Designing a nanobody against an HTH arsR-type domain-containing protein

The target is an HTH arsR-type domain-containing protein from Pseudomonadota: MDEIHAVSALSALAQTSRLQVFRLLVRNGPAGLAAGDIAQKLAIPHNTLSTHLAILTRAGLLDSTRFGRSIVYRIDPEGIQQLLNHLIQDCCNGKPELCGPLLSSPSARRRTATT

The starting nanobody binder is: EVQLVESGGGLVQAGGSLRLSCAASGFTNGRSRDYWYRQAPGKEREWVAAIISTIFIFYADSVKGRFTISRDNSKNTVYLQMNSLKPEDTAVYYCNVGPKVTGYIREAYWGQGTQVTVSS

Backbone model:
């Protein structure tokens, strides 16, 4: 991920409703939610939500799939990993003891999260 | 053209096992998004499992510890190993697969489904 794409992803999250949408989808997990369900859960007007979902998706933070007449949105774990790697790739200048709490563990390069 | 063939469904007694397969063809780019869904009669379709970019593996809470998703890249096939089956697992099982597409709404590629029936 280059710096232009990293700035785009950060800008996509730098709005209250978009951050709420993102966090809802993180909590909901990889199953995702249809746009109507997101609008209902967050009490966001449908027009406004559609714009927010488009911004988050174009930034690589969400994935979407058309399922009949509805579009289901979910987090894109690959896009999130790329953003986090960009933000911390130079962390600690190669000295893990300085950034241990930020990296959480030696397994920060995640294997599967749920098996 | 993309073609999906689901197989491995059938009738099994509770506690039994089945292995579902989803063979895919016609992709010009690497296949990196593999999902299993299921739909019981009179219910909404629900997500079951995902393997994304071969690294990210997720399960619905209702199937954790009983189901295992895996992918054989050489056969372009995704599998769902279902163990300790329960009557509530009875459904038509669908795969949904596709390549990575950034910045656009991805058209889903669906198979015809395979029936799984678990008798008590």
């Amino acid at each position: 991920m280059d710096e232009i794409h990293a700035v785009s992803a950060l800008s996509a999250l730098a709005q209250t409703s978009r951050l709420q949408v993102f966090r809802l989808l993180v909590r909901n997990g990889p199953a995702g939610l249809a746009a109507g369900d997101i609008a209902q859960k967050l009490a966001i007007p449908h027009n406004t939500l559609s714009t927010h979902l488009a911004i988050l998706t174009r930034a690589g933070l969400l994935d979407s799939t058309r399922f009949g007449r509805s579009i289901v949105y979910r987090i894109d774990p690959e896009g999130i990993q790329q953003l986090l790697n960009h933000l911390i790739q130079d962390c600690c200048n190669g000295k893990p003891e300085l950034c241990g709490p930020l990296l959480s563990s030696p397994s920060a390069r995640r294997r599967t999260a749920t098996t | 053209e993309v073609q999906l063939v689901e197989s491995g469904g059938g009738l099994v007694q509770a506690g039994g096992s089945l292995r579902l397969s989803c063979a895919a063809s016609g992709f010009t780019n690497g296949r990196s998004r593999d999902y299993w869904y299921r739909q019981a009669p009179g219910k909404e379709r629900e997500w079951v499992a995902a393997i994304i970019s071969t690294i990210f593996i997720f399960y619905a809470d209702s199937v954790k510890g009983r189901f295992t998703i895996s992918r054989d890249n050489s056969k372009n096939t995704v599998y769902l190993q279902m163990n300790s089956l329960k009557p509530e697992d009875t459904a038509v099982y669908y795969c949904n697969v596709g390549p990575k597409v950034t910045g656009y709404i991805r058209e889903a590629y669906w198979g015809q489904g395979t029936q799984v029936t678990v008798s008590s």

Every structure and outcome here is a computed prediction, and none is a laboratory measurement.

1. Could mutating the binder's Ile55 to Pro, Phe58 to Ser, Gly103 to Ser and Arg106 to Lys cost it some grip? Yes, the predicted grip loosens greatly, so the starting design remains the parent sequence. There, Phe58 in CDR2 rests on target Pro30 and Pro77, while Arg106 in CDR3 forms a salt bridge with target Asp63. Losing the ring may matter, but the mutant has no reliable placement to inspect.

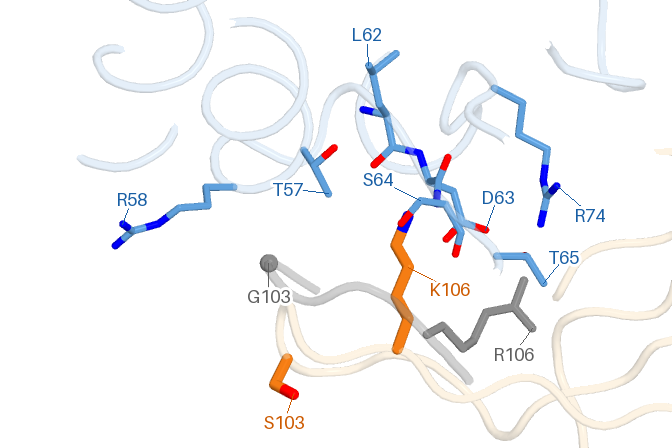
Arg106 to Lys and Gly103 to Ser are overlaid on the parent pose near target Thr57, Asp63 and Thr65, with old side chains gray, new ones orange and target residues blue. Dashes in these pictures mark polar contacts in a single prediction; only those that persist from model to model count as bonds in the text.

2. So if I mutate Arg33 to Tyr and Ile105 to Phe, does binding go down? Yes, predicted binding drops steeply. Arg33 in CDR1 pairs with the target's acidic Asp76 and Glu78, and Ile105 in CDR3 lies against target Ile71. Neutral tyrosine cannot form salt bridges, which this parent sequence may need to settle into place.

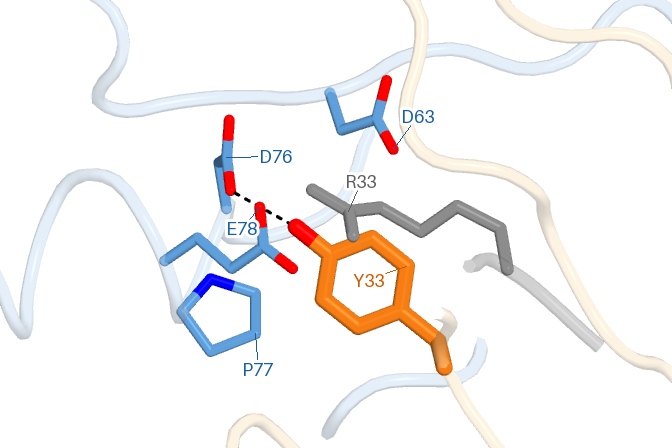
Arg33 to Tyr is shown with target Asp63, Asp76, Pro77 and Glu78.

3. Would a mutant with Arg33 to Tyr, Phe56 to Trp, Asn96 to Gln and Lys100 to Asn bind less well than the parent sequence? Yes, it is predicted to bind far less well. Besides removing the Arg33 charge, it enlarges Phe56, a CDR2 ring fitted against the target helix at Pro77, Glu78 and Gln81. Asn96 and Lys100 only graze the target, but no single mutation can be blamed.

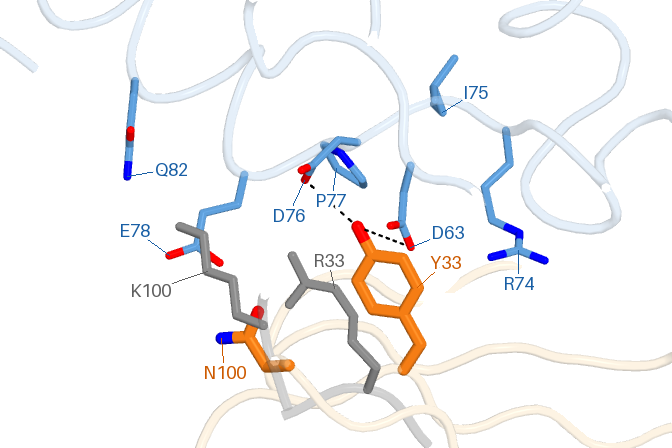
Arg33 to Tyr and Lys100 to Asn appear near target Asp76, Glu78 and Gln82.

4. Does mutating Ile52 to Val, Ile55 to Asp, Lys100 to Asn and Arg106 to Asp make this binder stickier? No, it is modelled as much less sticky. Valine shortens the CDR2 side chain that meets target Pro77, and Asp106 would put a negative charge beside target Asp63. Repulsion is plausible, though no dependable complex emerges to confirm it.

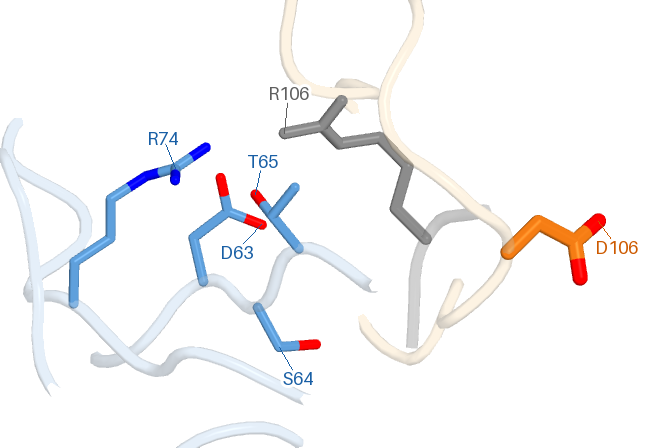
Arg106 to Asp is shown with target Asp63, Ser64, Thr65 and Arg74.

5. Is the mutant with Ser53 to Tyr, Tyr59 to Thr, Gly103 to Asn and Ala108 to Gln worse at binding than the parent sequence? Yes, it is predicted to be far worse. Ser53 in CDR2 hydrogen-bonds to target Glu78, Gly103 and Ala108 in CDR3 brush the surface, and Tyr59 makes no lasting contact. Enlarging small residues so near the target may crowd it.

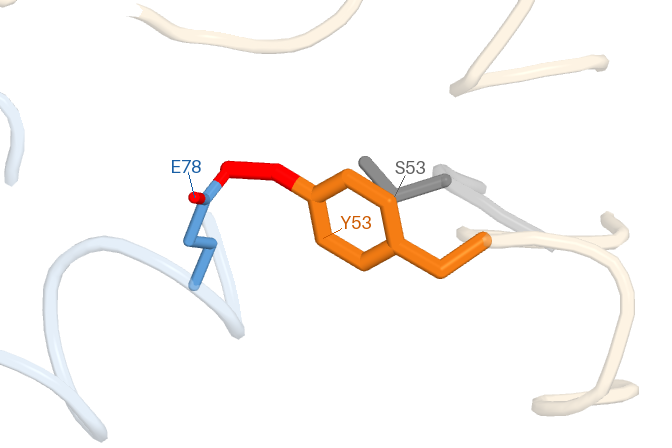
Ser53 to Tyr appears beside target Glu78.

6. Could Tyr35 to Gln, Ile52 to Met, Arg106 to Gln and Ala108 to Ser cost the binder some grip? Yes, the computed grip is far looser. Tyr35 in CDR1 leans on target Arg74 and hydrogen-bonds to it. Glutamine supplies neither that flat ring at position 35 nor the charge that pairs position 106 with target Asp63, so either loss could contribute.

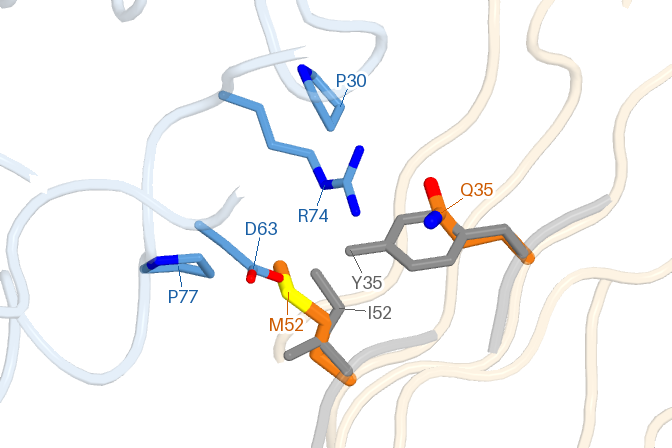
Ile52 to Met and Tyr35 to Gln are overlaid on the parent pose near target Pro30, Arg74 and Pro77.

7. So if I mutate Asp34 to Asn and Gly98 to Gln, does binding go down? No, predicted binding rises greatly, and this mutant becomes the parent sequence. Where glycine made no lasting contact, Gln98 in CDR3 lies against target Thr65 and hydrogen-bonds to it and to target Arg74. The binder shifts: Tyr35 trades packing on target Arg74 for a hydrogen bond to the target's Pro30 backbone, and Ser53 loses its bond to target Glu78. Gln98 looks like the main cause, but Asn34, though off the interface, could help indirectly.

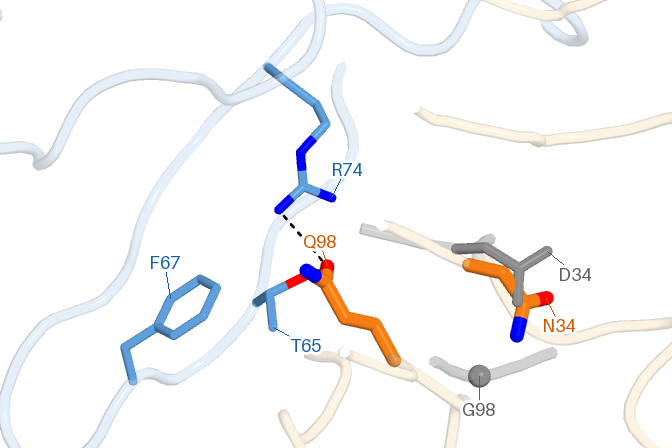
Gly98 to Gln and Asp34 to Asn are shown with target Thr65, Phe67 and Arg74.

8. Would a mutant with Arg33 to Tyr, Ile52 to Leu, Ile55 to Arg and Ile105 to Phe bind less well than the parent sequence? No, it is predicted to bind better, and all four mutations are kept. Tyr33 gives up salt bridges but hydrogen-bonds to target Asp63 and rests on target Arg74, whose positive charge Arg33 had faced. Leu52 still meets target Pro77, Arg55 gains a hydrogen bond to target Gln81, and Phe105 makes less contact than isoleucine did. Tyr33 and Phe105 fared badly together in mutant 2, so their effect seems to depend on context, perhaps on anchoring by Gln98.

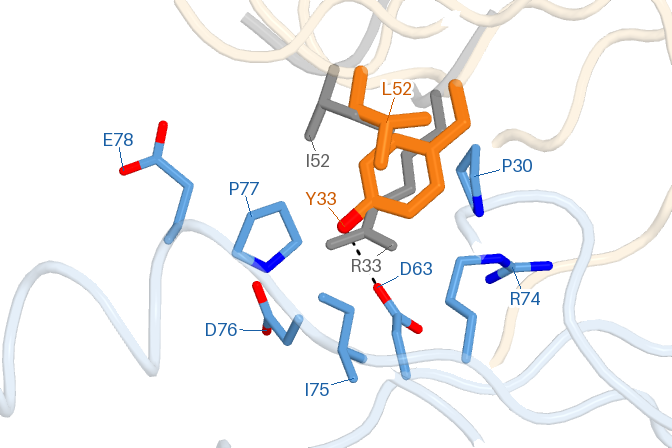
Arg33 to Tyr and Ile52 to Leu appear near target Asp63, Arg74 and Pro77.

9. Does mutating Tyr35 to Met, Phe56 to Lys, Phe58 to Ala and Gln98 to Asp make this binder stickier? No, it is predicted to be far less sticky. The mutations strip away rings covering target Pro30 and Pro77 and shorten the side chain reaching target Thr65 and Arg74. That probably removes too much support at once.

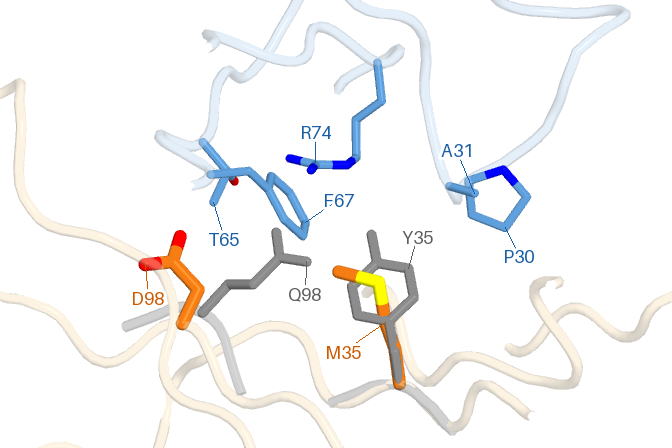
Gln98 to Asp and Tyr35 to Met are overlaid on the parent pose near target Pro30, Thr65 and Arg74.

10. Is the mutant with Thr54 to Pro and Lys100 to Ile worse at binding than the parent sequence? No, their predicted binding is comparable, and the parent stays. Neither position 54 in CDR2 nor position 100 in CDR3 holds a contact before or after, which may be why such different side chains are tolerated.

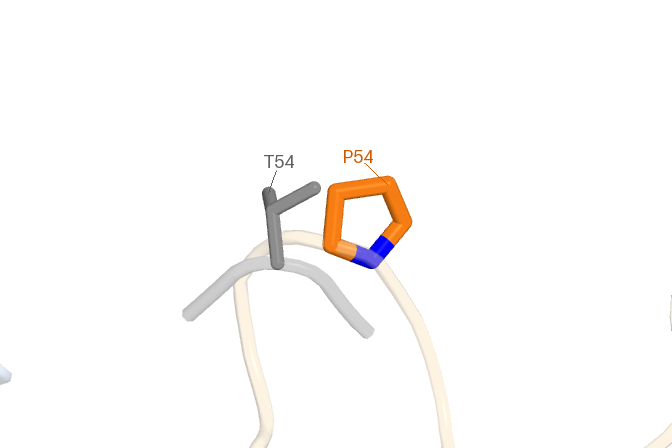
Thr54 to Pro is shown with no target residue close enough to draw.

11. Could Leu52 to Asp, Ser53 to Pro, Lys100 to Glu and Thr102 to Ser cost the binder some grip? Yes, the modelled grip weakens sharply. Aspartate puts a charge where leucine met the target's nonpolar Pro77, next to its acidic Glu78, and proline may distort CDR2. Binder positions 100 and 102 lack stable contacts, making them less obvious suspects.

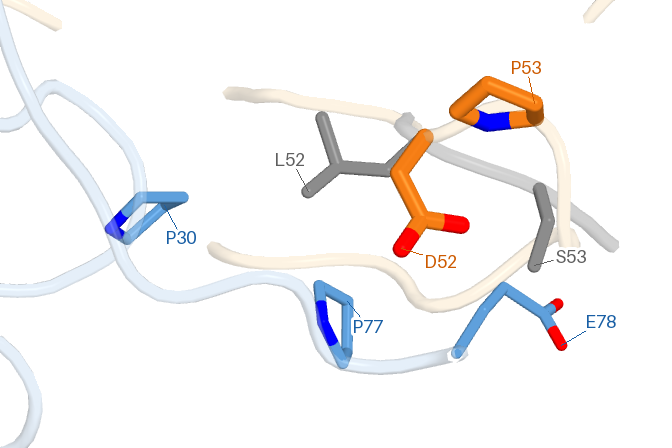
Leu52 to Asp and Ser53 to Pro are overlaid on the parent pose near target Pro30, Pro77 and Glu78.

12. So if I mutate Ser53 to Asp, Arg55 to Tyr, Phe58 to His and Asn96 to Ala, does binding go down? Yes, predicted binding falls a long way. Asp53 might repel target Glu78, Tyr55 may miss the bond to target Gln81, and His58 offers target Pro30 a more polar ring. With no trustworthy placement for the mutant, these remain guesses.

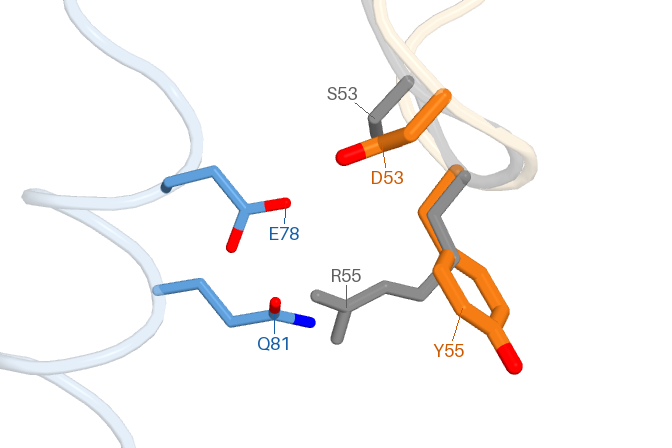
Arg55 to Tyr and Ser53 to Asp are overlaid on the parent pose near target Glu78 and Gln81.

13. Would a mutant with Asn29 to Ile, Pro99 to Leu, Tyr104 to His and Arg106 to His bind less well than the parent sequence? No, it is expected to bind better, and it becomes the new parent. Tyr104 had no lasting contact, whereas His104 nestles against target Thr57, Gly60 and Asp63, hydrogen-bonds to that aspartate and pairs its backbone with target Ser64. His106 loses the salt bridge to target Asp63 but removes a like charge near target Arg74, and its backbone now pairs with target Ser64 as well as Arg66. Closer pairing along this strand probably explains the gain, since binder positions 29 and 99 stay off the interface.

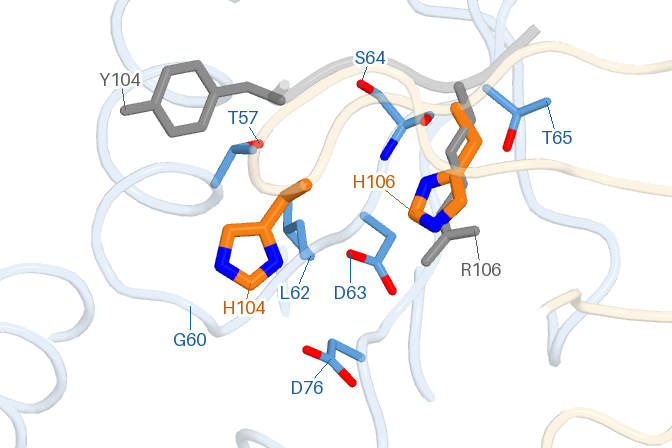
Arg106 to His and Tyr104 to His are shown with target Thr57, Gly60, Asp63 and Ser64.

14. Does mutating Leu52 to Asp, Arg55 to Gly, His104 to Arg and His106 to Arg make this binder stickier? No, it is computed to be less sticky. Arg104 and Arg106 form salt bridges with target Asp76 and Asp63 respectively, and Asp52 still touches target Pro77. However, Arg106 again sits near target Arg74, Gly55 cannot reach target Gln81, and Phe56 leaves the target helix as binder Thr54 moves in. The new charge pairs apparently fail to cover these costs.

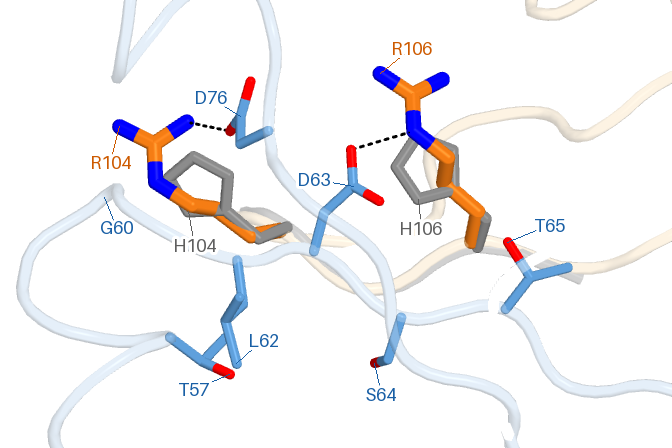
His104 to Arg and His106 to Arg appear near target Asp63, Ser64 and Asp76.

15. Is the mutant with Tyr33 to Thr and Tyr35 to Trp worse at binding than the parent sequence? No, they are predicted to be comparable, so the parent is retained. Thr33 loses the hydrogen bond to target Asp63. Trp35 gives up tyrosine's hydrogen bonds but spreads over target Pro30, Ala31 and Arg74, while Ser53 regains its bond to target Glu78. The gains and losses seem to cancel.

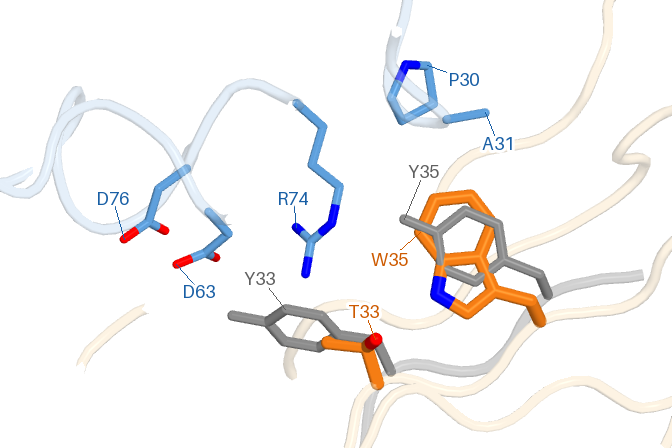
Tyr35 to Trp and Tyr33 to Thr are shown with target Pro30, Ala31, Asp63 and Arg74.

16. Could Tyr35 to Thr and Ala108 to Tyr cost the binder some grip? Yes, the predicted grip loosens greatly. Threonine is probably too short to span target Pro30 and Arg74 as Tyr35 does. Ala108 pairs its backbone with target Arg66 and tucks against target Phe67, where a tyrosine may not fit.

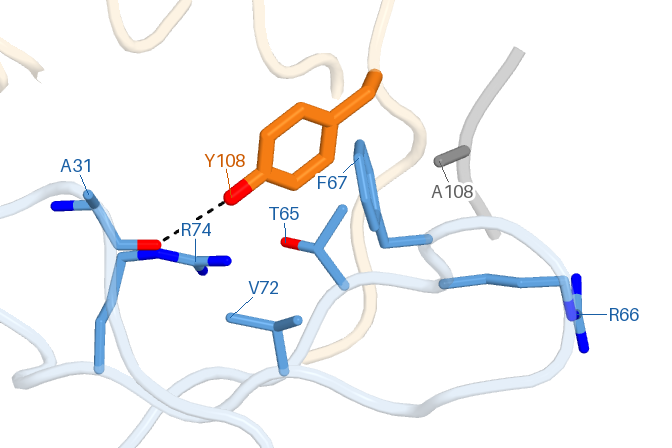
Ala108 to Tyr appears near target Thr65, Arg66 and Phe67.

The best design overall is mutant 13, which inherits the mutations of mutants 7 and 8 and is predicted to bind far better than the start: EVQLVESGGGLVQAGGSLRLSCAASGFTIGRSYNYWYRQAPGKEREWVAAILSTRFIFYADSVKGRFTISRDNSKNTVYLQMNSLKPEDTAVYYCNVQLKVTGHFHEAYWGQGTQVTVSS

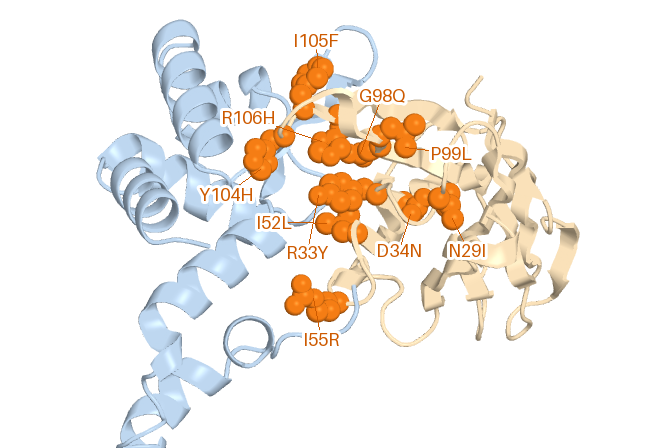
The whole final complex shows the target in pale blue and the binder in pale orange, with side chains that differ from the start as orange spheres.

What does this target want from a binder? The predictions favor a CDR3 whose backbone at positions 104, 106 and 108 pairs with the target strand at Ser64 and Arg66. Along it they favor histidines at 104 and 106 beside target Asp63, a glutamine at 98 reaching target Thr65, and a small residue at 108 that joins framework Trp110 against target Phe67.

They also favor aromatic and nonpolar cover for target Pro30 and Pro77, supplied by the binder's Tyr35, Trp47, Leu52, Phe56 and Phe58. Binder Tyr33 and Arg55 add hydrogen bonds to target Asp63 and Gln81, although Thr33 with Trp35 does about as well as the two tyrosines.

The predictions argue against removing the rings at binder positions 35, 56 and 58, putting acids in CDR2 near target Glu78, enlarging position 108, or placing positive charge beside target Arg74. Every mutant combines several mutations, so each of these preferences is an inference.